Substitutions in a minibinder against a PAS domain-containing protein from Megasphaera elsdenii

The surface covered by the binder was a face of the β-sheet in a PAS domain-containing protein from Megasphaera elsdenii. Leucine, isoleucine, phenylalanine and methionine side chains made much of it hydrophobic, while aspartates, histidines and the start of an adjoining helix supplied polar groups. All structures were predicted, and every effect on binding was judged from a computed assessment of the interface rather than measured.

Target sequence: MMSSILSHVTDGIILYAKGGAIYHINKRAASFLGIPVTTKNMRDIFPDWTEGSSPSFHETILQRPPYTLIANSDFFLMDSTSHYILTIRDVTELQRLEKISAINSPRRV

Starting binder, 78 residues: SEEEKEEFEKFKKKVVKELEKELEEVKKKVDLSDPESRRLVKIMTHLIMLAEDSENLSEKDFKLIVKKFKEVKKQVLQ

The binder engaged this face with its second and third helices and the loop between them. Each step introduced one substitution into the working design, meaning the best design up to that point, and was compared with it. Substitutions always refer to the binder.

In the first step, Asp53Lys was computed to be unfavorable. Asp53, in the loop after helix 2, had rested against target Asn26 and formed a hydrogen bond with the backbone of target Lys27. With lysine there, the binder could not be placed reliably. A short carboxylate is well suited to accepting a bond from backbone NH groups at the start of a helix, a role that a long, positive side chain presumably could not fill.

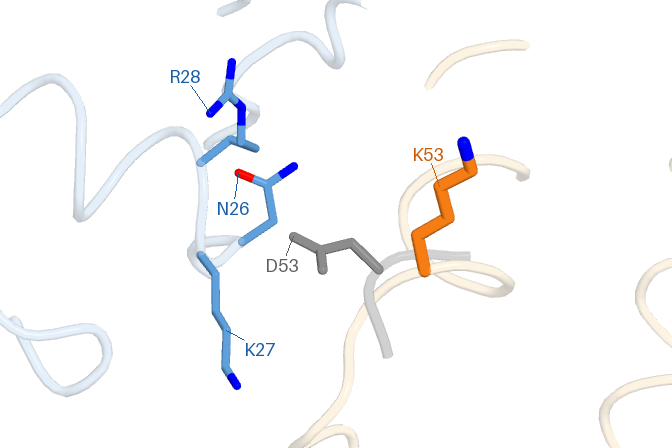
Asp53Lys beside target Asn26, Lys27 and Arg28, with the old side chain in gray, the new one in orange and target residues in blue. In every panel, a dashed line is a polar contact in that particular model; only those that persist from model to model count as bonds in the text.

Arg39Lys, in helix 2, was expected to reduce affinity. The arginine had lain against target Asp74, forming a salt bridge with it and a hydrogen bond with the backbone of target Phe75. Lysine preserved the charge, yet the binding mode became uncertain. This suggested that the broad guanidinium group mattered, since it can serve a carboxylate and a backbone carbonyl at once.

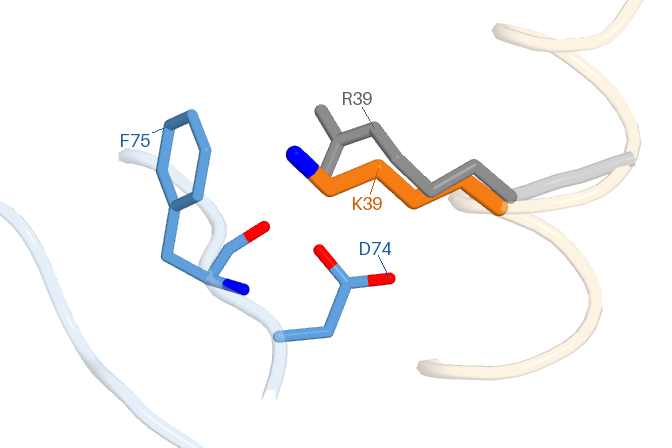
Arg39Lys, overlaid on the earlier design's pose, with target Asp74 and Phe75.

One turn along the same helix, Ile43Lys was computed to be strongly unfavorable. Ile43 had contacted target Asp74 and Phe76, whereas the variant gave no dependable arrangement of the complex. Although lysine might in principle pair with the aspartate, exchanging a hydrophobic group for a charge beside the phenyl ring probably cost much more than such a pair could return.

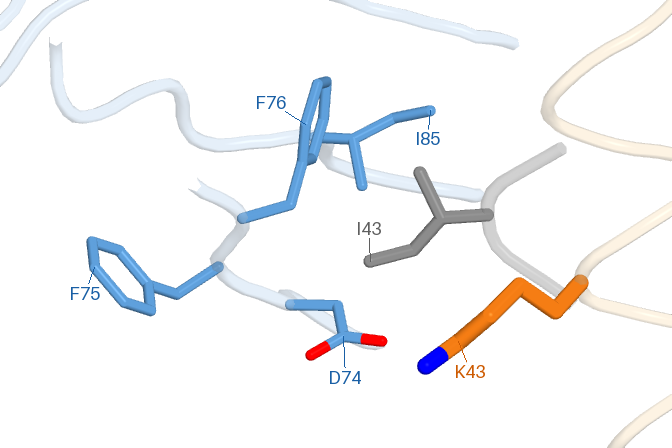
Ile43Lys with target Asp74, Phe75, Phe76 and Ile85.

For Asp61His, in helix 3, the computed effect was unfavorable. Asp61 had only grazed target His24, and the position of the variant on the target was unresolved. So marginal a contact did not explain the loss.

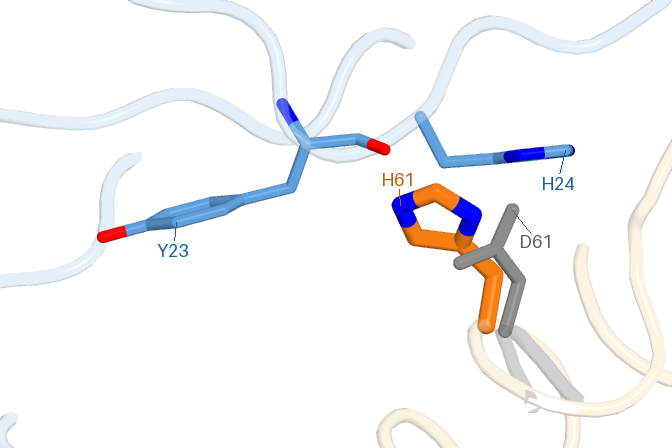
Asp61His, superimposed on the earlier design's pose, near target Tyr23 and His24.

The next substitution, Ile43Leu, was expected to reduce affinity. Leucine matches the size and hydrophobicity of the isoleucine that had sat against target Asp74 and Phe76, but no trustworthy docking emerged. The penalty was smaller than with lysine, consistent with a site that preferred a nonpolar side chain and, beyond that, the β-branched shape of isoleucine.

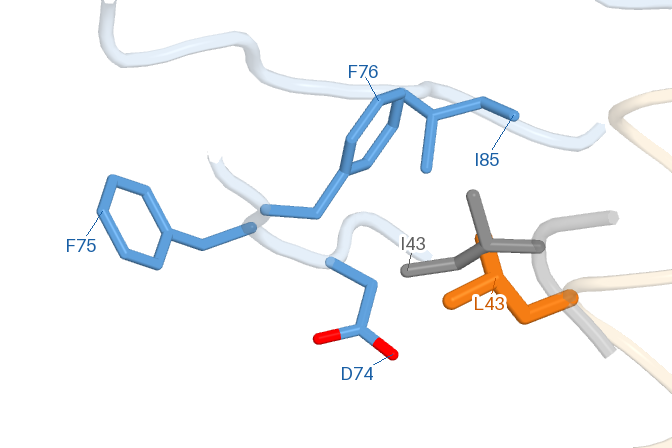
Ile43Leu beside target Asp74, Phe75, Phe76 and Ile85.

Lys5Glu, a charge reversal in helix 1, was computed to be neutral. Neither side chain made a persistent contact with the target. Elsewhere, binder Ile65 lost its contact with target His24 at no apparent cost. The substitution was not carried forward.

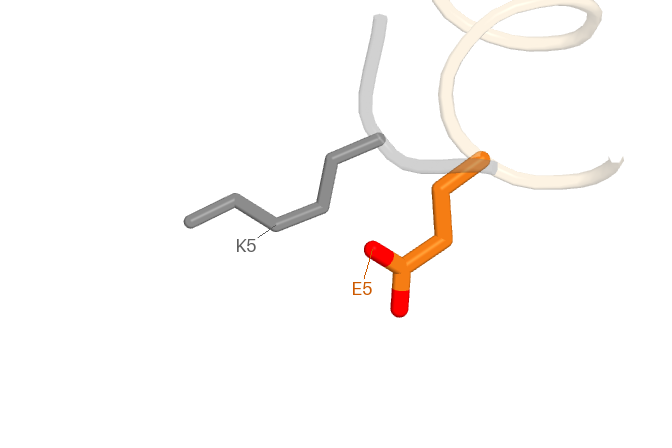
Lys5Glu, with no target residue near enough to be drawn.

The opposite reversal in that helix, Glu2Lys, left expected affinity about the same and was also set aside. Position 2 had no lasting contact with the target before or after. A hydrogen bond appeared between binder Asp53 and the backbone of target Arg28, but brought no evident benefit.

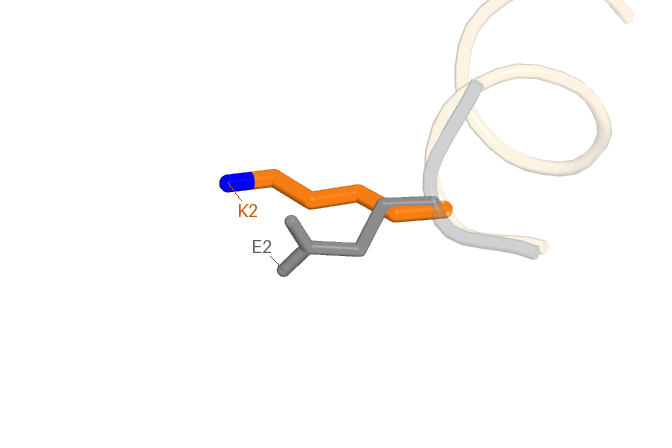
Glu2Lys, shown without target residues because none lay close enough.

Asn56Asp, in the loop between helices 2 and 3, had no appreciable computed effect. The asparagine had brushed target Lys27, and the aspartate made no stable contact at all. Placing a negative charge near that lysine thus did not produce a salt bridge, and Asn56 was retained.

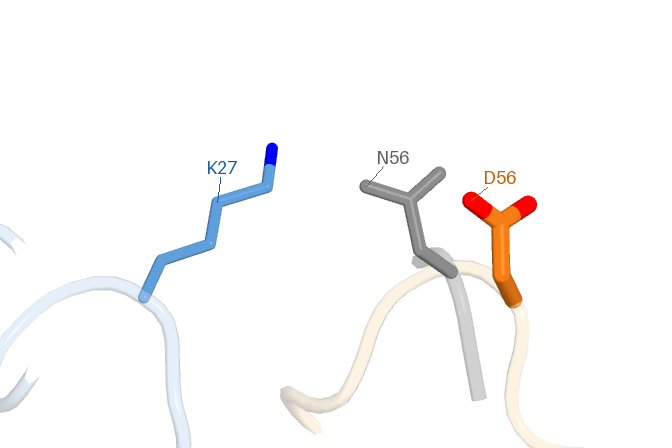
Asn56Asp with target Lys27.

Reduced affinity was expected for Leu47Val in helix 2. Leu47 had made only glancing contact with target Leu15, Phe76 and Ile85, yet the valine variant could not be positioned with confidence. The shorter side chain may have left a gap over this hydrophobic patch, and valine's lower helix propensity may also have contributed.

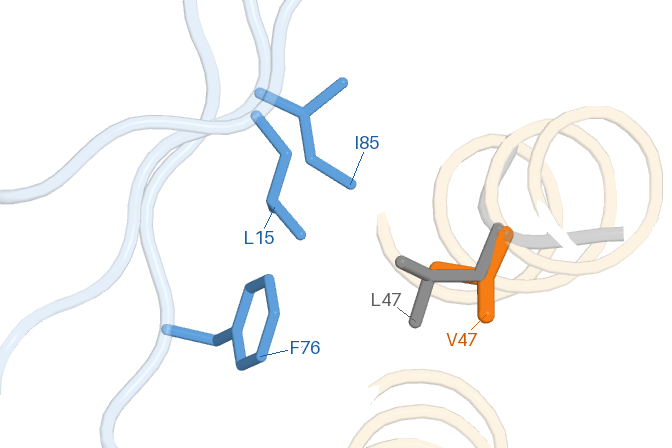
Leu47Val with target Leu15, Phe76 and Ile85.

Back in the loop, Asp53Met was computed to be unfavorable. No well-defined complex was obtained, leaving nothing to compare with the aspartate's contacts at target Asn26 and Lys27. Because methionine is uncharged, the earlier result with lysine was unlikely to reflect charge repulsion alone. Both substitutions removed a good hydrogen-bond acceptor.

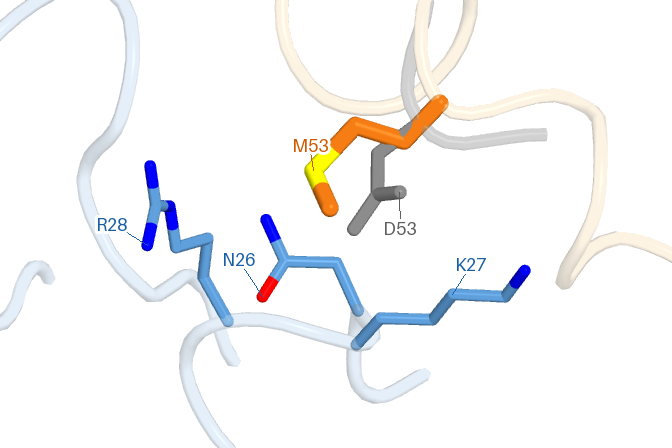
Asp53Met, overlaid on the earlier design's pose, with target Asn26, Lys27 and Arg28.

Asp53Asn, at the same position, was expected to reduce affinity as well. Asparagine has nearly the shape of aspartate and could in principle still accept a bond from the backbone of target Lys27, but the binder's placement was again uncertain. Together, the three replacements suggested a need for the negative charge itself, which would complement the helix start and the basic target residues Lys27 and Arg28. The starting sequence remained the working design.

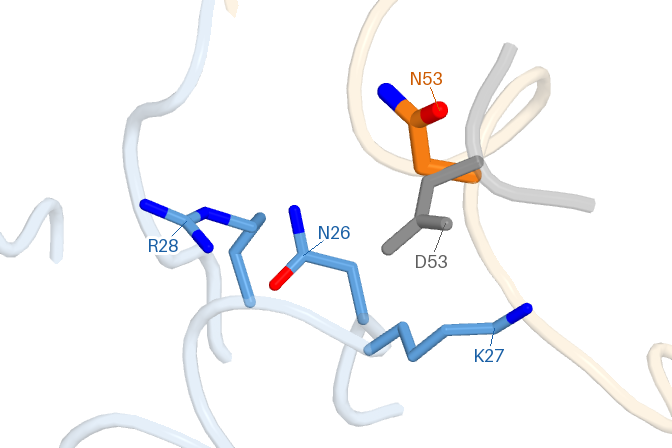
Asp53Asn beside target Asn26, Lys27 and Arg28.

Lys68Gln, in helix 3, was computed to be strongly favorable and entered the working design. The lysine had lain among target Leu15, Phe76, Met78 and His83, with a hydrogen bond to the histidine. Glutamine kept a hydrogen bond to His83 but packed only against Phe76 and Met78, so the gain plausibly came from removing a charge from largely nonpolar surroundings. Accompanying shifts may have contributed: binder Leu64 met target Tyr23 and binder Lys67 formed a salt bridge with target Asp79, while binder Ile65 lost contact with target His24.

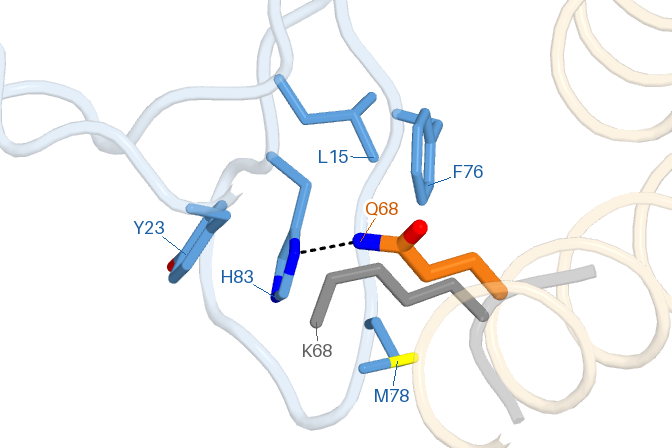
Lys68Gln among target Leu15, Tyr23, Phe76, Met78 and His83.

On this background, Arg39His was expected to reduce affinity greatly. Arginine had linked target Asp74 and the Phe75 backbone, and without it no reliable binding mode was found. Histidine is shorter and mostly neutral, so it probably offered neither the reach nor the charge. With the lysine result, this pointed to a specific preference for arginine, which was kept.

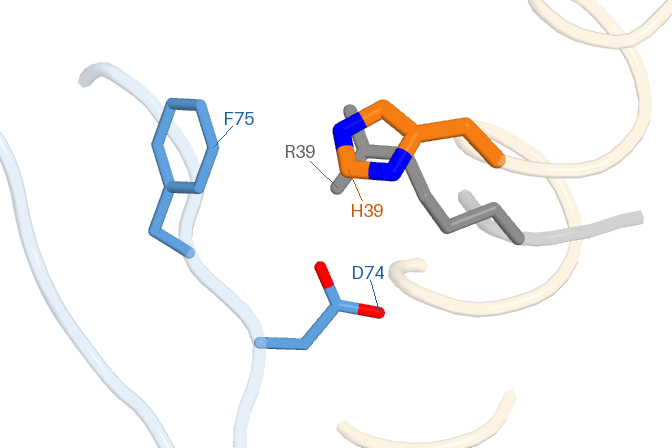
Arg39His with target Asp74 and Phe75.

Gln68Met, in helix 3, was expected to enhance affinity markedly and was carried forward. Methionine gave up the hydrogen bond to target His83 and instead packed against that residue and target Leu15 and Tyr23, while maintaining contact with Phe76 and Met78. Its flexible, nonpolar chain appeared to fit this cluster well. The order from lysine through glutamine to methionine implied that hydrophobic packing was worth more here than a polar bond.

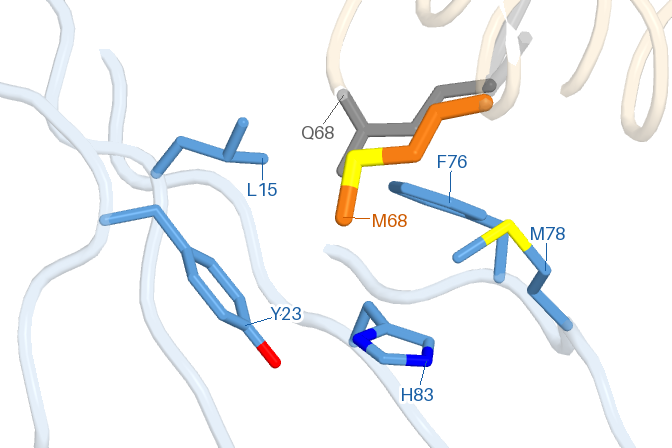
Gln68Met among target Leu15, Tyr23, Phe76, Met78 and His83.

The computed effect of Met49Glu, in helix 2, was negligible. In the working design Met49 touched target Asp11 and Ile13, whereas glutamate touched only Ile13. Tolerance of a negative charge near the aspartate suggested a partly exposed position at the rim of the interface. The substitution was not adopted.

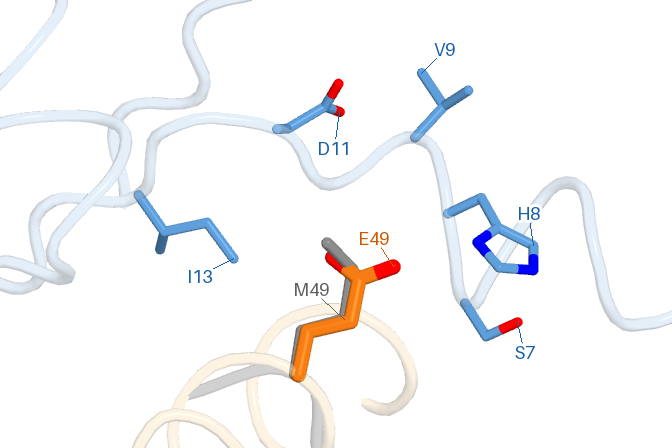
Met49Glu near target Ser7, His8, Val9, Asp11 and Ile13.

With Leu57Ile, in the loop before helix 3, expected affinity was essentially unchanged. Both isomers rested on target His24. Binder Leu50 gained contact with that histidine, while binder His46 parted from target Ile85 and binder Asp53 lost both its packing against target Asn26 and its bond to the Lys27 backbone. Given the sensitivity of position 53 to substitution, these contacts did not readily explain the neutral result. Leu57 stayed in place.

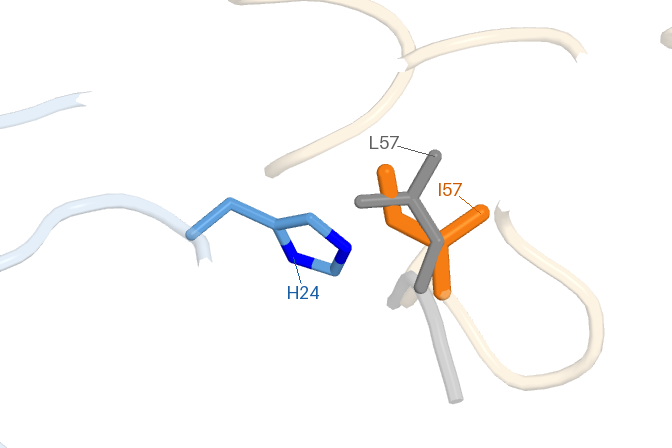
Leu57Ile with target His24.

Met49Ser was computed to be neutral and was not retained. Serine contacted target Val9 in place of Asp11 and Ile13, and binder Leu47 came to rest against target Ile85. Since a long nonpolar, an acidic and a small polar residue all performed similarly, the side chain at position 49 probably contributed little.

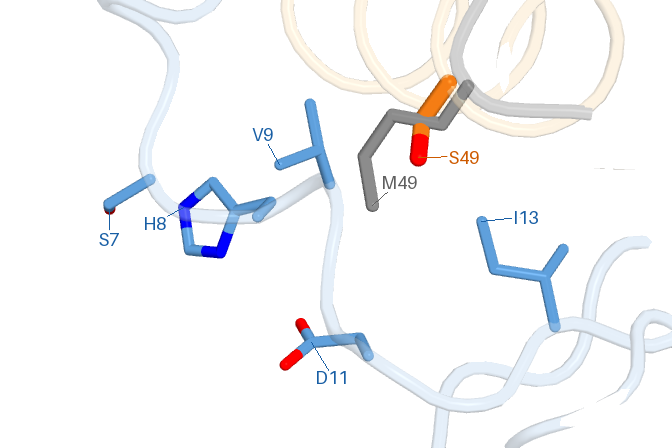
Met49Ser near target Ser7, His8, Val9, Asp11 and Ile13.

The best design overall was the one produced by Gln68Met. It differed from the start only by Lys68Met, reached by way of glutamine. Its interface was predicted with confidence, and its expected affinity was greatly enhanced over that of the starting binder.

Final sequence: SEEEKEEFEKFKKKVVKELEKELEEVKKKVDLSDPESRRLVKIMTHLIMLAEDSENLSEKDFKLIVKMFKEVKKQVLQ

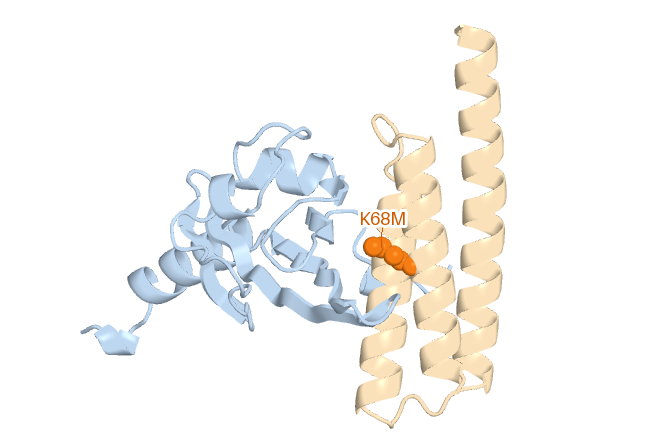
The whole final complex, with the target in pale blue, the binder in pale orange and the Lys68Met side chain as orange spheres.

Taken together, the predictions favored a binder that covered the hydrophobic part of the sheet with well-fitted nonpolar side chains. At binder position 68, facing target Leu15, Tyr23, Phe76, Met78 and His83, methionine was much preferred to glutamine, and glutamine to lysine. Isoleucine was favored at position 43 against target Phe76, and leucine over valine at position 47 against target Leu15. Binder Leu50, Leu64 and Val72 extended this packing, and binder Glu55 and Lys67 formed salt bridges with target Lys27 and Asp79, respectively, although none of these was tested by substitution.

Among polar contacts, the predictions favored arginine at position 39, for target Asp74 and the Phe75 backbone, and aspartate at position 53, for the backbone at target Lys27. Aspartate was also preferred to histidine at position 61, for unclear reasons, while the substitutions tried at positions 2, 5, 49, 56 and 57 made little difference. The features to avoid, on this computed evidence, were lysine against the hydrophobic patch at positions 43 or 68 and replacement of Arg39, Ile43, Leu47 or Asp53, even by a close chemical relative.